# Side-chain substitutions in a minibinder against a mycobacterial HypC/HybG/HupF chaperone

A loop tyrosine offers its broad aromatic ring at the binding site on the target, a HypC/HybG/HupF family hydrogenase formation chaperone from Mycobacterium sp. The binder is a helical protein of 68 residues. All structures and changes in binding described here are predictions, not measurements.

Target sequence: MCLGIPGQVVRMLDGYNDQVALVDVVGEHRKVNVGMLPEETFAPGDWVIIHMGFVVEKTDKAGAEEAMAGLKLMGSGGGEPEGIN

Starting binder sequence: SEPERIEAVARLLREAVRAAREGEPDEFQELVLEILKRLGEMTDPRSARFRRRTDAMIRRLAREILAQ

Modelled complex:
Amino acid sequence: MCLGIPGQVVRMLDGYNDQVALVDVVGEHRKVNVGMLPEETFAPGDWVIIHMGFVVEKTDKAGAEEAMAGLKLMGSGGGEPEGIN
Amino acid sequence: SEPERIEAVARLLREAVRAAREGEPDEFQELVLEILKRLGEMTDPRSARFRRRTDAMIRRLAREILAQ
């Protein structure tokens, strides 16, 4: 099982050989490499799973929510969904 | 010049391999971003094969790190 962080594509960035997107990750915009999925396209609003600065999977809103829920379980010792902490 | 740009990218690739092997993922990510920026500046068709091989190597290194 791959630990991945969900994000939402803001836009592709110029100047990185068409391999970097700006992605919103929990309210922060980060540069993320999309080159591992060369046959995919990435448009504003697309949902992705990120590991170590690379998109490893293109997903949808439900998949992103599942990934976020999984991260919260691991970060809280596997016990409780937290809204604010 | 294009040969100088190729050599600069090659040096960064060697550093990226080292960072990956030493378990330094933040340094690896920063090096990859710099490599991609330099590749984006290389527009000479004569470097197209070098750019494709560099892309493939970056993908291979990333897969190896993510598999750990």
């Amino acid at each position: 099982m791959c630990l991945g962080i969900p994000g939402q594509v803001v836009r592709m960035l110029d100047g990185y050989n068409d391999q970097v997107a700006l992605v919103d990750v929990v309210g922060e915009h980060r540069k993320v490499n999309v080159g591992m999925l060369p046959e995919e396209t990435f448009a504003p609003g697309d949902w992705v799973i990120i590991h170590m600065g690379f998109v490893v999977e293109k997903t949808d809103k439900a998949g992103a929510e599942e990934a976020m829920a999984g991260l919260k379980l691991m970060g809280s010792g596997g016990g409780e969904p937290e809204g604010i902490n | 010049s294009e040969p100088e740009r190729i050599e600069a990218v090659a040096r960064l690739l060697r550093e990226a391999v080292r960072a990956a092997r030493e378990g330094e993922p933040d340094e690896f990510q920063e090096l990859v971003l710099e490599i991609l920026k330099r590749l984006g500046e290389m527009t000479d068709p004569r470097s197209a094969r070098f750019r494709r091989r560099t892309d493939a190597m970056i993908r291979r290194l990333a897969r190896e790190i993510l598999a750990q």

The binder's second and third helices meet the target's loop residues Tyr16, Asn17 and Gln19, along with a hydrophobic patch formed by Met36, Met52 and Phe54. Each candidate carries substitutions in the binder and is compared with the baseline, the best design so far, from which it is made.

## Arginine in place of Lys37

Arginine in place of Lys37 is predicted to leave binding about the same, so the baseline stands. Either long, basic side chain rests against target Tyr16 from helix 2. A new hydrogen bond between binder Asp55 and target Asn17 brings no evident benefit.

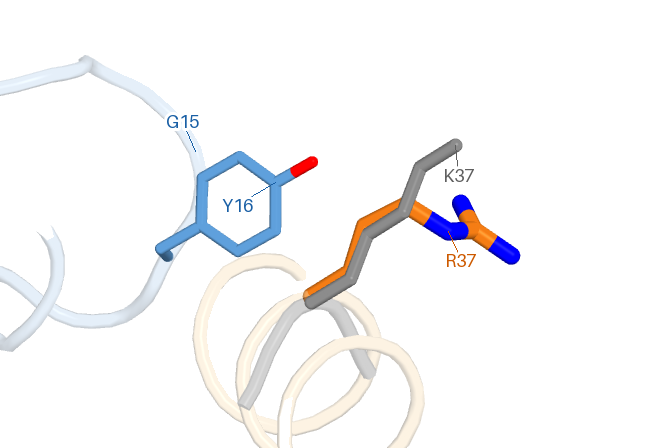
Arginine (orange) in place of Lys37 (gray), with target Gly15 and Tyr16 in blue. Only one of the repeated predictions is pictured each time, with dashes for its possible hydrogen bonds; the description keeps to bonds found in a majority of the models.

## Serine in place of Thr43

Serine in place of Thr43 has essentially no effect on predicted binding and is not kept. Neither residue makes lasting contact with the target from this loop position.

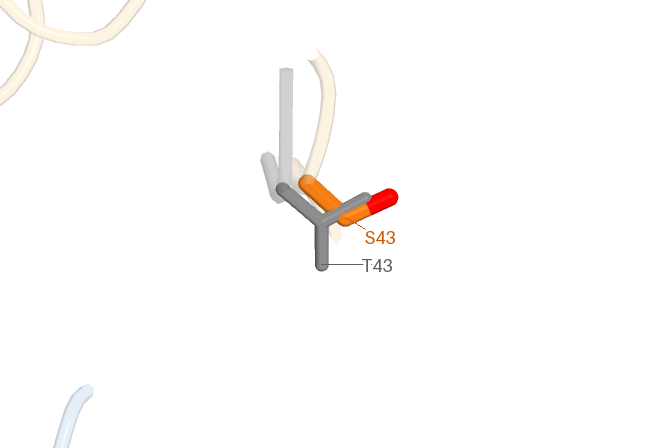
Serine in place of Thr43, with no target residue near enough to draw.

## Lysine in place of Arg51 and leucine in place of Ile65

Together, lysine in place of Arg51 and leucine in place of Ile65 are predicted to strengthen binding, and both helix 3 substitutions enter the baseline. Lysine forms a hydrogen bond to target Asn17, where arginine has no stable contact. Leucine lies against target Met52, as isoleucine does. The new bond is a plausible contributor, but this candidate cannot separate the two effects.

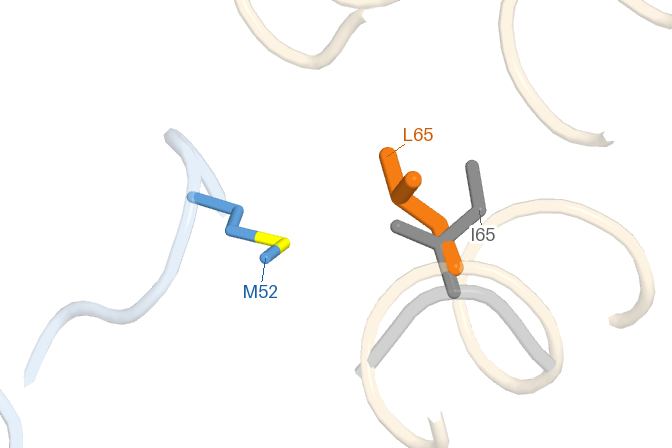
Leucine in place of Ile65, beside target Met52.

## Tyrosine in place of Asp55

Tyrosine in place of Asp55 is predicted to weaken binding greatly and is discarded. On helix 3, aspartate hydrogen-bonds to target Gln19, whereas tyrosine leans on Gln19 and bonds to Asn17. Binder Ile58 gains contact with target Phe54, while binder Leu39 loses Asn17. The ring may be too bulky for this polar spot.

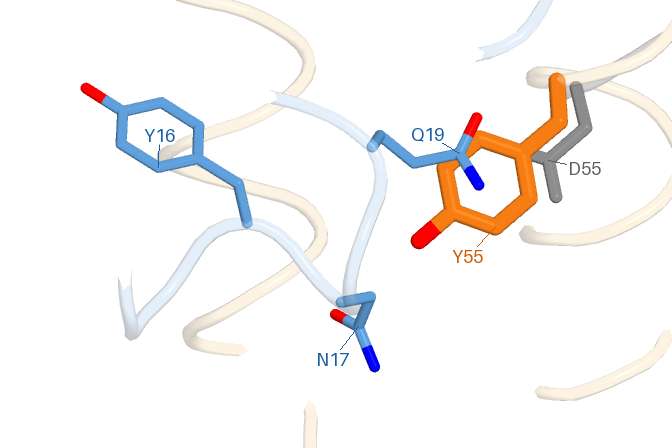
Tyrosine in place of Asp55, with target Tyr16, Asn17 and Gln19.

## Threonine in place of Lys51

With threonine in place of Lys51, binding is predicted to weaken, so lysine stays. Threonine only grazes target Asn17 and is probably too short to make lysine's hydrogen bond. A new bond from binder Asp55 to Asn17 does not make up the difference.

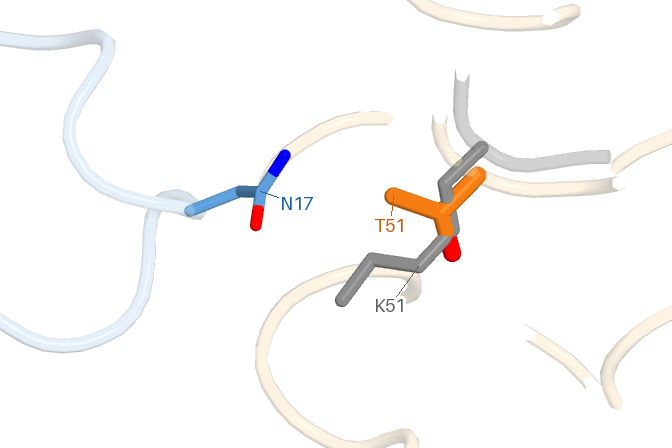
Threonine in place of Lys51, near target Asn17.

## Methionine in place of Val32

Methionine in place of Val32 leaves predicted binding much as it is, and valine is retained. Both hydrophobic side chains meet target Phe54 from helix 2, and the longer one finds no new partner.

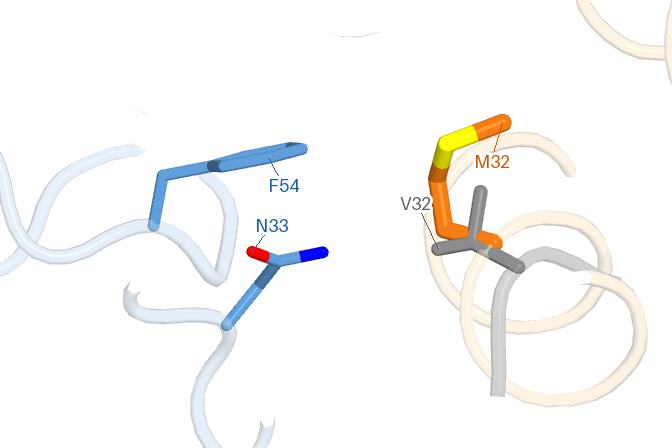
Methionine in place of Val32, with target Asn33 and Phe54.

## Valine in place of Leu33

Valine in place of Leu33 is predicted to weaken binding sharply and is dropped. Leucine extends from helix 2 across target Tyr16, Val20 and Lys31, while valine reaches only Tyr16. The shorter side chain probably leaves a gap over the target's strands.

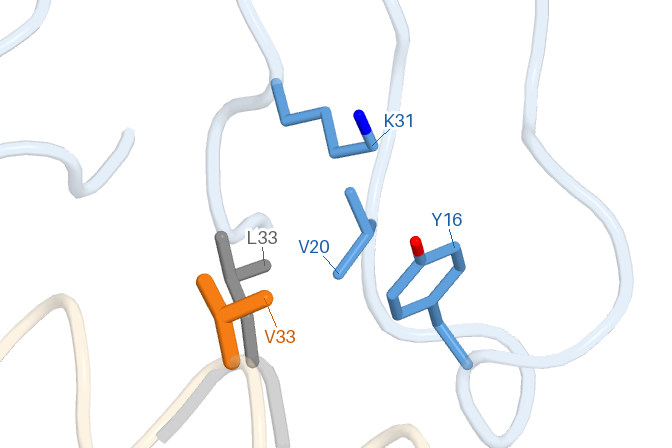
Valine in place of Leu33, with target Tyr16, Val20 and Lys31.

## Valine in place of Pro25 and leucine in place of Lys51

A large loss of binding is predicted for valine in place of Pro25 combined with leucine in place of Lys51, and neither is kept. Valine preserves the helix 2 contact with target Met52, but leucine's side chain cannot hydrogen-bond to target Asn17. Binder Leu39 also loses Asn17, and binder Arg59 and Ala62 lose target Met36, although Arg59 gains a bond to the backbone of target Gly35. Either substitution could contribute to the loss.

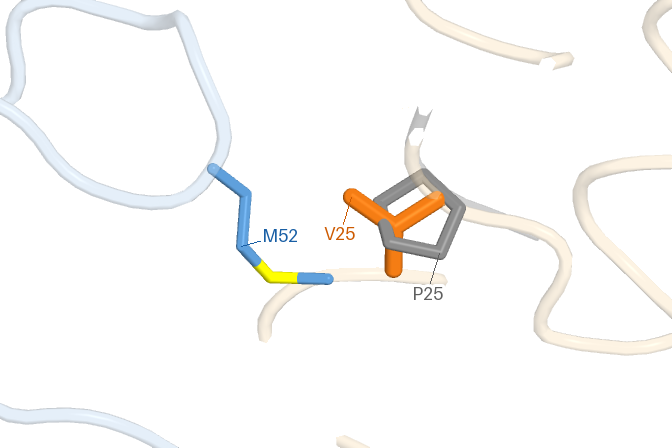
Valine in place of Pro25, beside target Met52.

## Tyrosine in place of Phe28

Tyrosine in place of Phe28 is predicted to weaken binding, leaving the baseline unchanged. Either ring on helix 2 sits against target Phe54, which binder Ile58 now touches too. These contacts do not explain the loss, though partly burying a hydroxyl group could be costly.

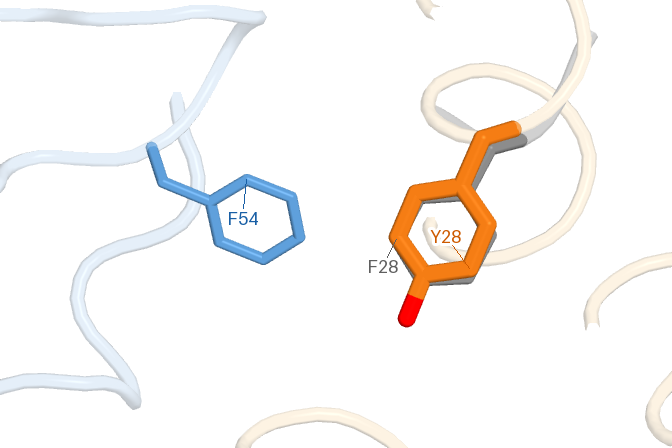
Tyrosine in place of Phe28, beside target Phe54.

## Tyrosine in place of Leu39

Predicted binding holds steady with tyrosine in place of Leu39, which is not adopted. Both residues contact target Asn17 from helix 2. Binder Lys51 loses its bond to Asn17, suggesting that this bond is dispensable in some settings.

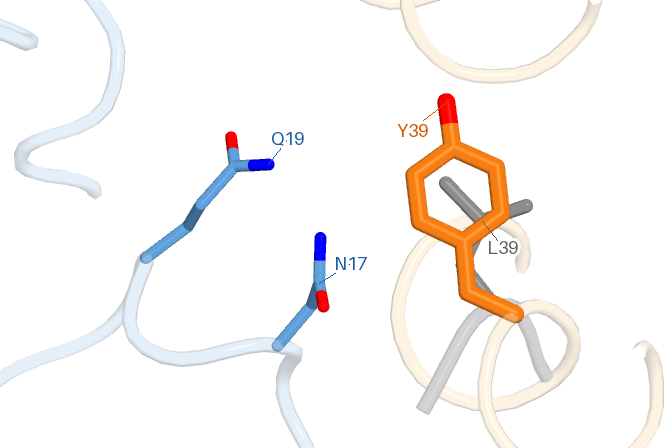
Tyrosine in place of Leu39, with target Asn17 and Gln19.

## Threonine in place of Gly40 and proline in place of Leu65

Threonine in place of Gly40, paired with proline in place of Leu65, is predicted to weaken binding severely, and the pair is discarded. In the baseline, Gly40 on helix 2 brushes target Asn17, and Leu65 rests on target Met52. The candidate cannot be placed reliably on the target, so its contacts are unknown. Proline may disrupt helix 3, but its effect is not isolated.

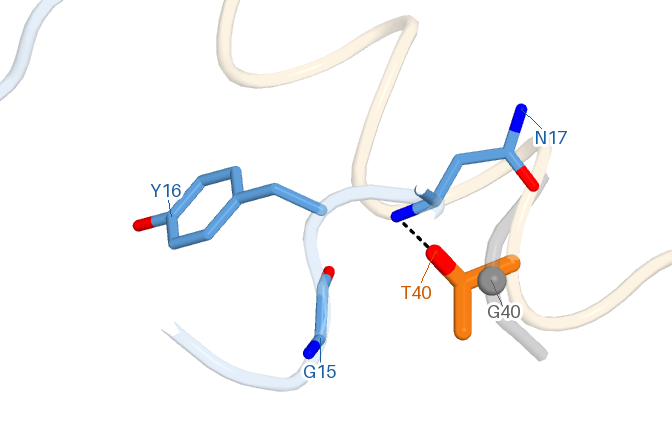
Threonine in place of Gly40, with target Gly15, Tyr16 and Asn17.

## Histidine in place of Val32

Histidine in place of Val32 is predicted to weaken binding greatly, so valine remains. Histidine keeps the contact with target Phe54 and adds a hydrogen bond to target Asn33. Binder Gln29 and Leu66 also reach Phe54, and binder Arg59 bonds to the backbone of target Gly35, but binder Leu39 and Lys51 lose their interactions with target Asn17. Since methionine is tolerated here, the ring's polarity or rigidity is a likelier cause than length.

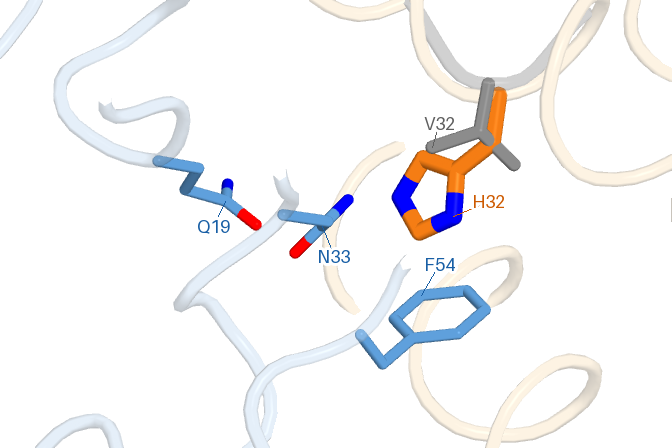
Histidine in place of Val32, with target Gln19, Asn33 and Phe54.

## Isoleucine in place of Leu33

Weaker binding is predicted for isoleucine in place of Leu33, and leucine is kept. Isoleucine retains target Tyr16 and Val20 but misses Lys31. With the larger loss for valine, this suggests that side chains branching next to the backbone cover this surface less well.

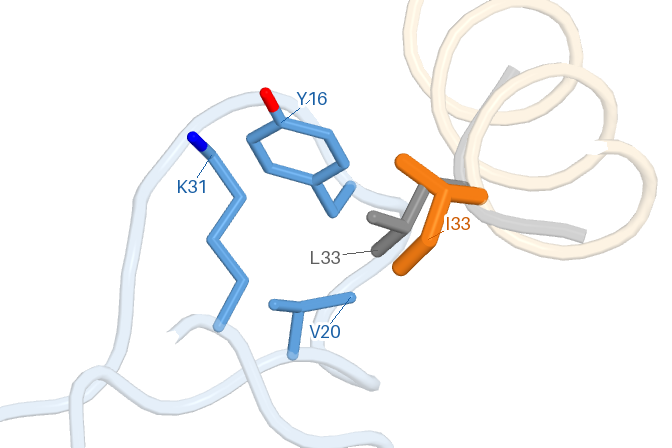
Isoleucine in place of Leu33, with target Tyr16, Val20 and Lys31.

## Methionine in place of Leu66

Methionine in place of Leu66 is predicted to strengthen binding and joins the baseline. Near the end of helix 3, it keeps leucine's contacts with target Met36, His51 and Met52 and extends to Phe54 and Val56. Its flexible, unbranched chain appears to fill this largely hydrophobic patch more completely.

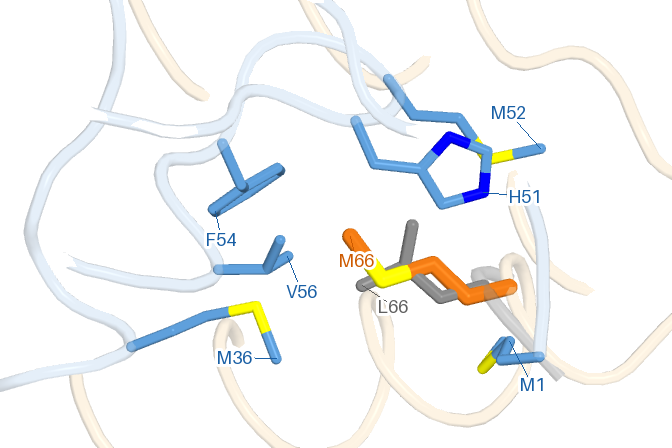
Methionine in place of Leu66, with target Met36, His51, Met52, Phe54 and Val56.

## Aspartate in place of Gly40

With aspartate in place of Gly40, binding is predicted to strengthen, and this candidate becomes the baseline. Glycine only skims target Gly15 and Asn17. Aspartate lies against Gly15, Tyr16 and Asn17 and hydrogen-bonds to the Asn17 backbone. A short hydrogen-bond acceptor suits an exposed loop backbone, and the gain apparently outweighs the lost contact between binder Leu33 and target Lys31.

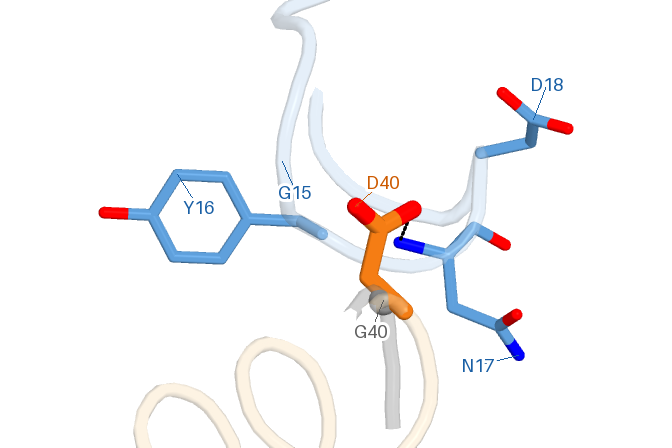
Aspartate in place of Gly40, with target Gly15, Tyr16, Asn17 and Asp18.

## Threonine in place of Asp55

Threonine in place of Asp55 makes no appreciable difference to predicted binding and is not carried forward. Both residues hydrogen-bond to target Gln19, so small size and polarity seem to matter more here than charge.

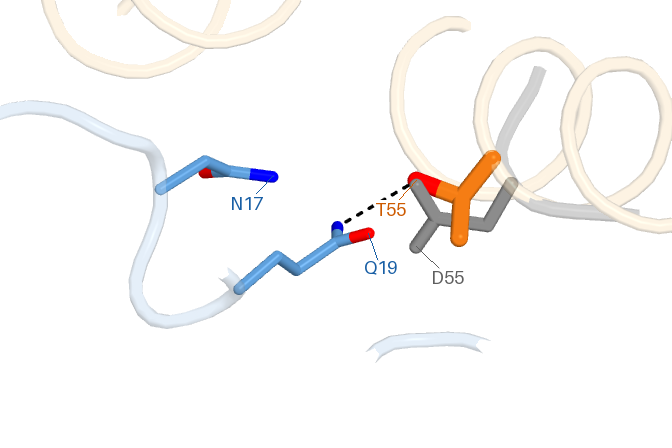
Threonine in place of Asp55, with target Asn17 and Gln19.

## Phenylalanine in place of Leu36

Phenylalanine in place of Leu36 is predicted to weaken binding and is set aside. From helix 2, the ring keeps leucine's contacts with target Tyr16 and Gln19 and adds Asn33, but binder Asp55 loses its bond to Gln19. The extra bulk may disturb that pairing.

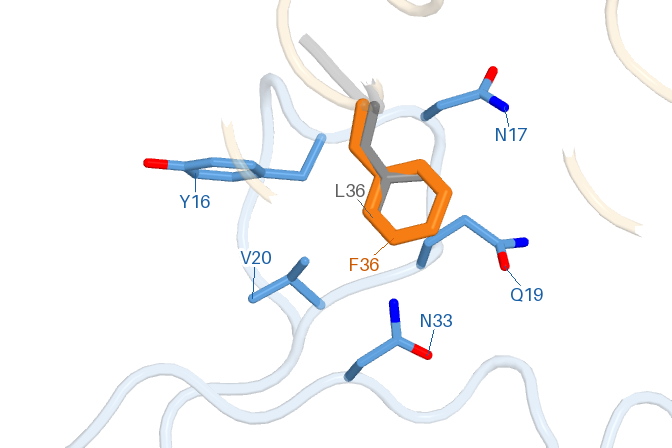
Phenylalanine in place of Leu36, with target Tyr16, Asn17, Gln19, Val20 and Asn33.

## The final design and what the predictions favor

The best design combines Asp40, Lys51, Leu65 and Met66. It is predicted to bind far more strongly than the starting binder, and its interface is modelled with confidence.

Final binder sequence: SEPERIEAVARLLREAVRAAREGEPDEFQELVLEILKRLDEMTDPRSARFKRRTDAMIRRLARELMAQ

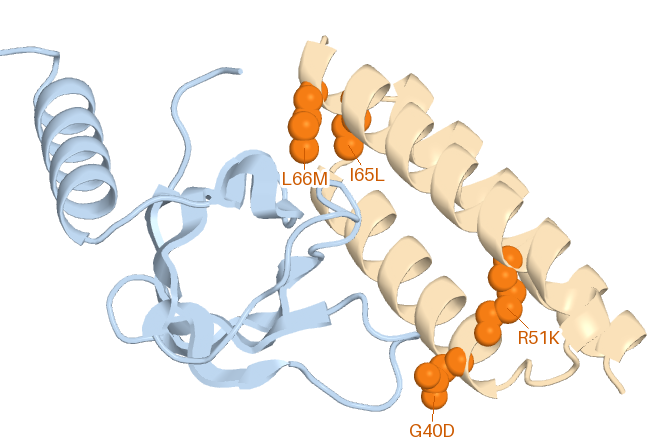
The final complex, with the target pale blue, the binder pale orange and side chains that differ from the start as orange spheres.

Along the target's Gly15 to Gln19 loop, the predictions favor hydrogen-bonding binder residues of suitable reach: aspartate at 40, lysine at 51, and aspartate or threonine at 55. Against target Tyr16, they favor leucine at binder positions 33 and 36. Over the target's Met52 and Phe54 patch, they favor nonpolar binder side chains: phenylalanine at 28, valine or methionine at 32, an aliphatic residue such as leucine at 65, and methionine at 66.

The predictions disfavor valine or isoleucine at binder position 33, threonine at 51, aromatic bulk at 36 or 55, and polar rings at 28 or 32. Proline within helix 3 is probably also best avoided. An added contact does not by itself improve predicted binding, particularly when existing hydrogen bonds to the target's loop are lost along the way.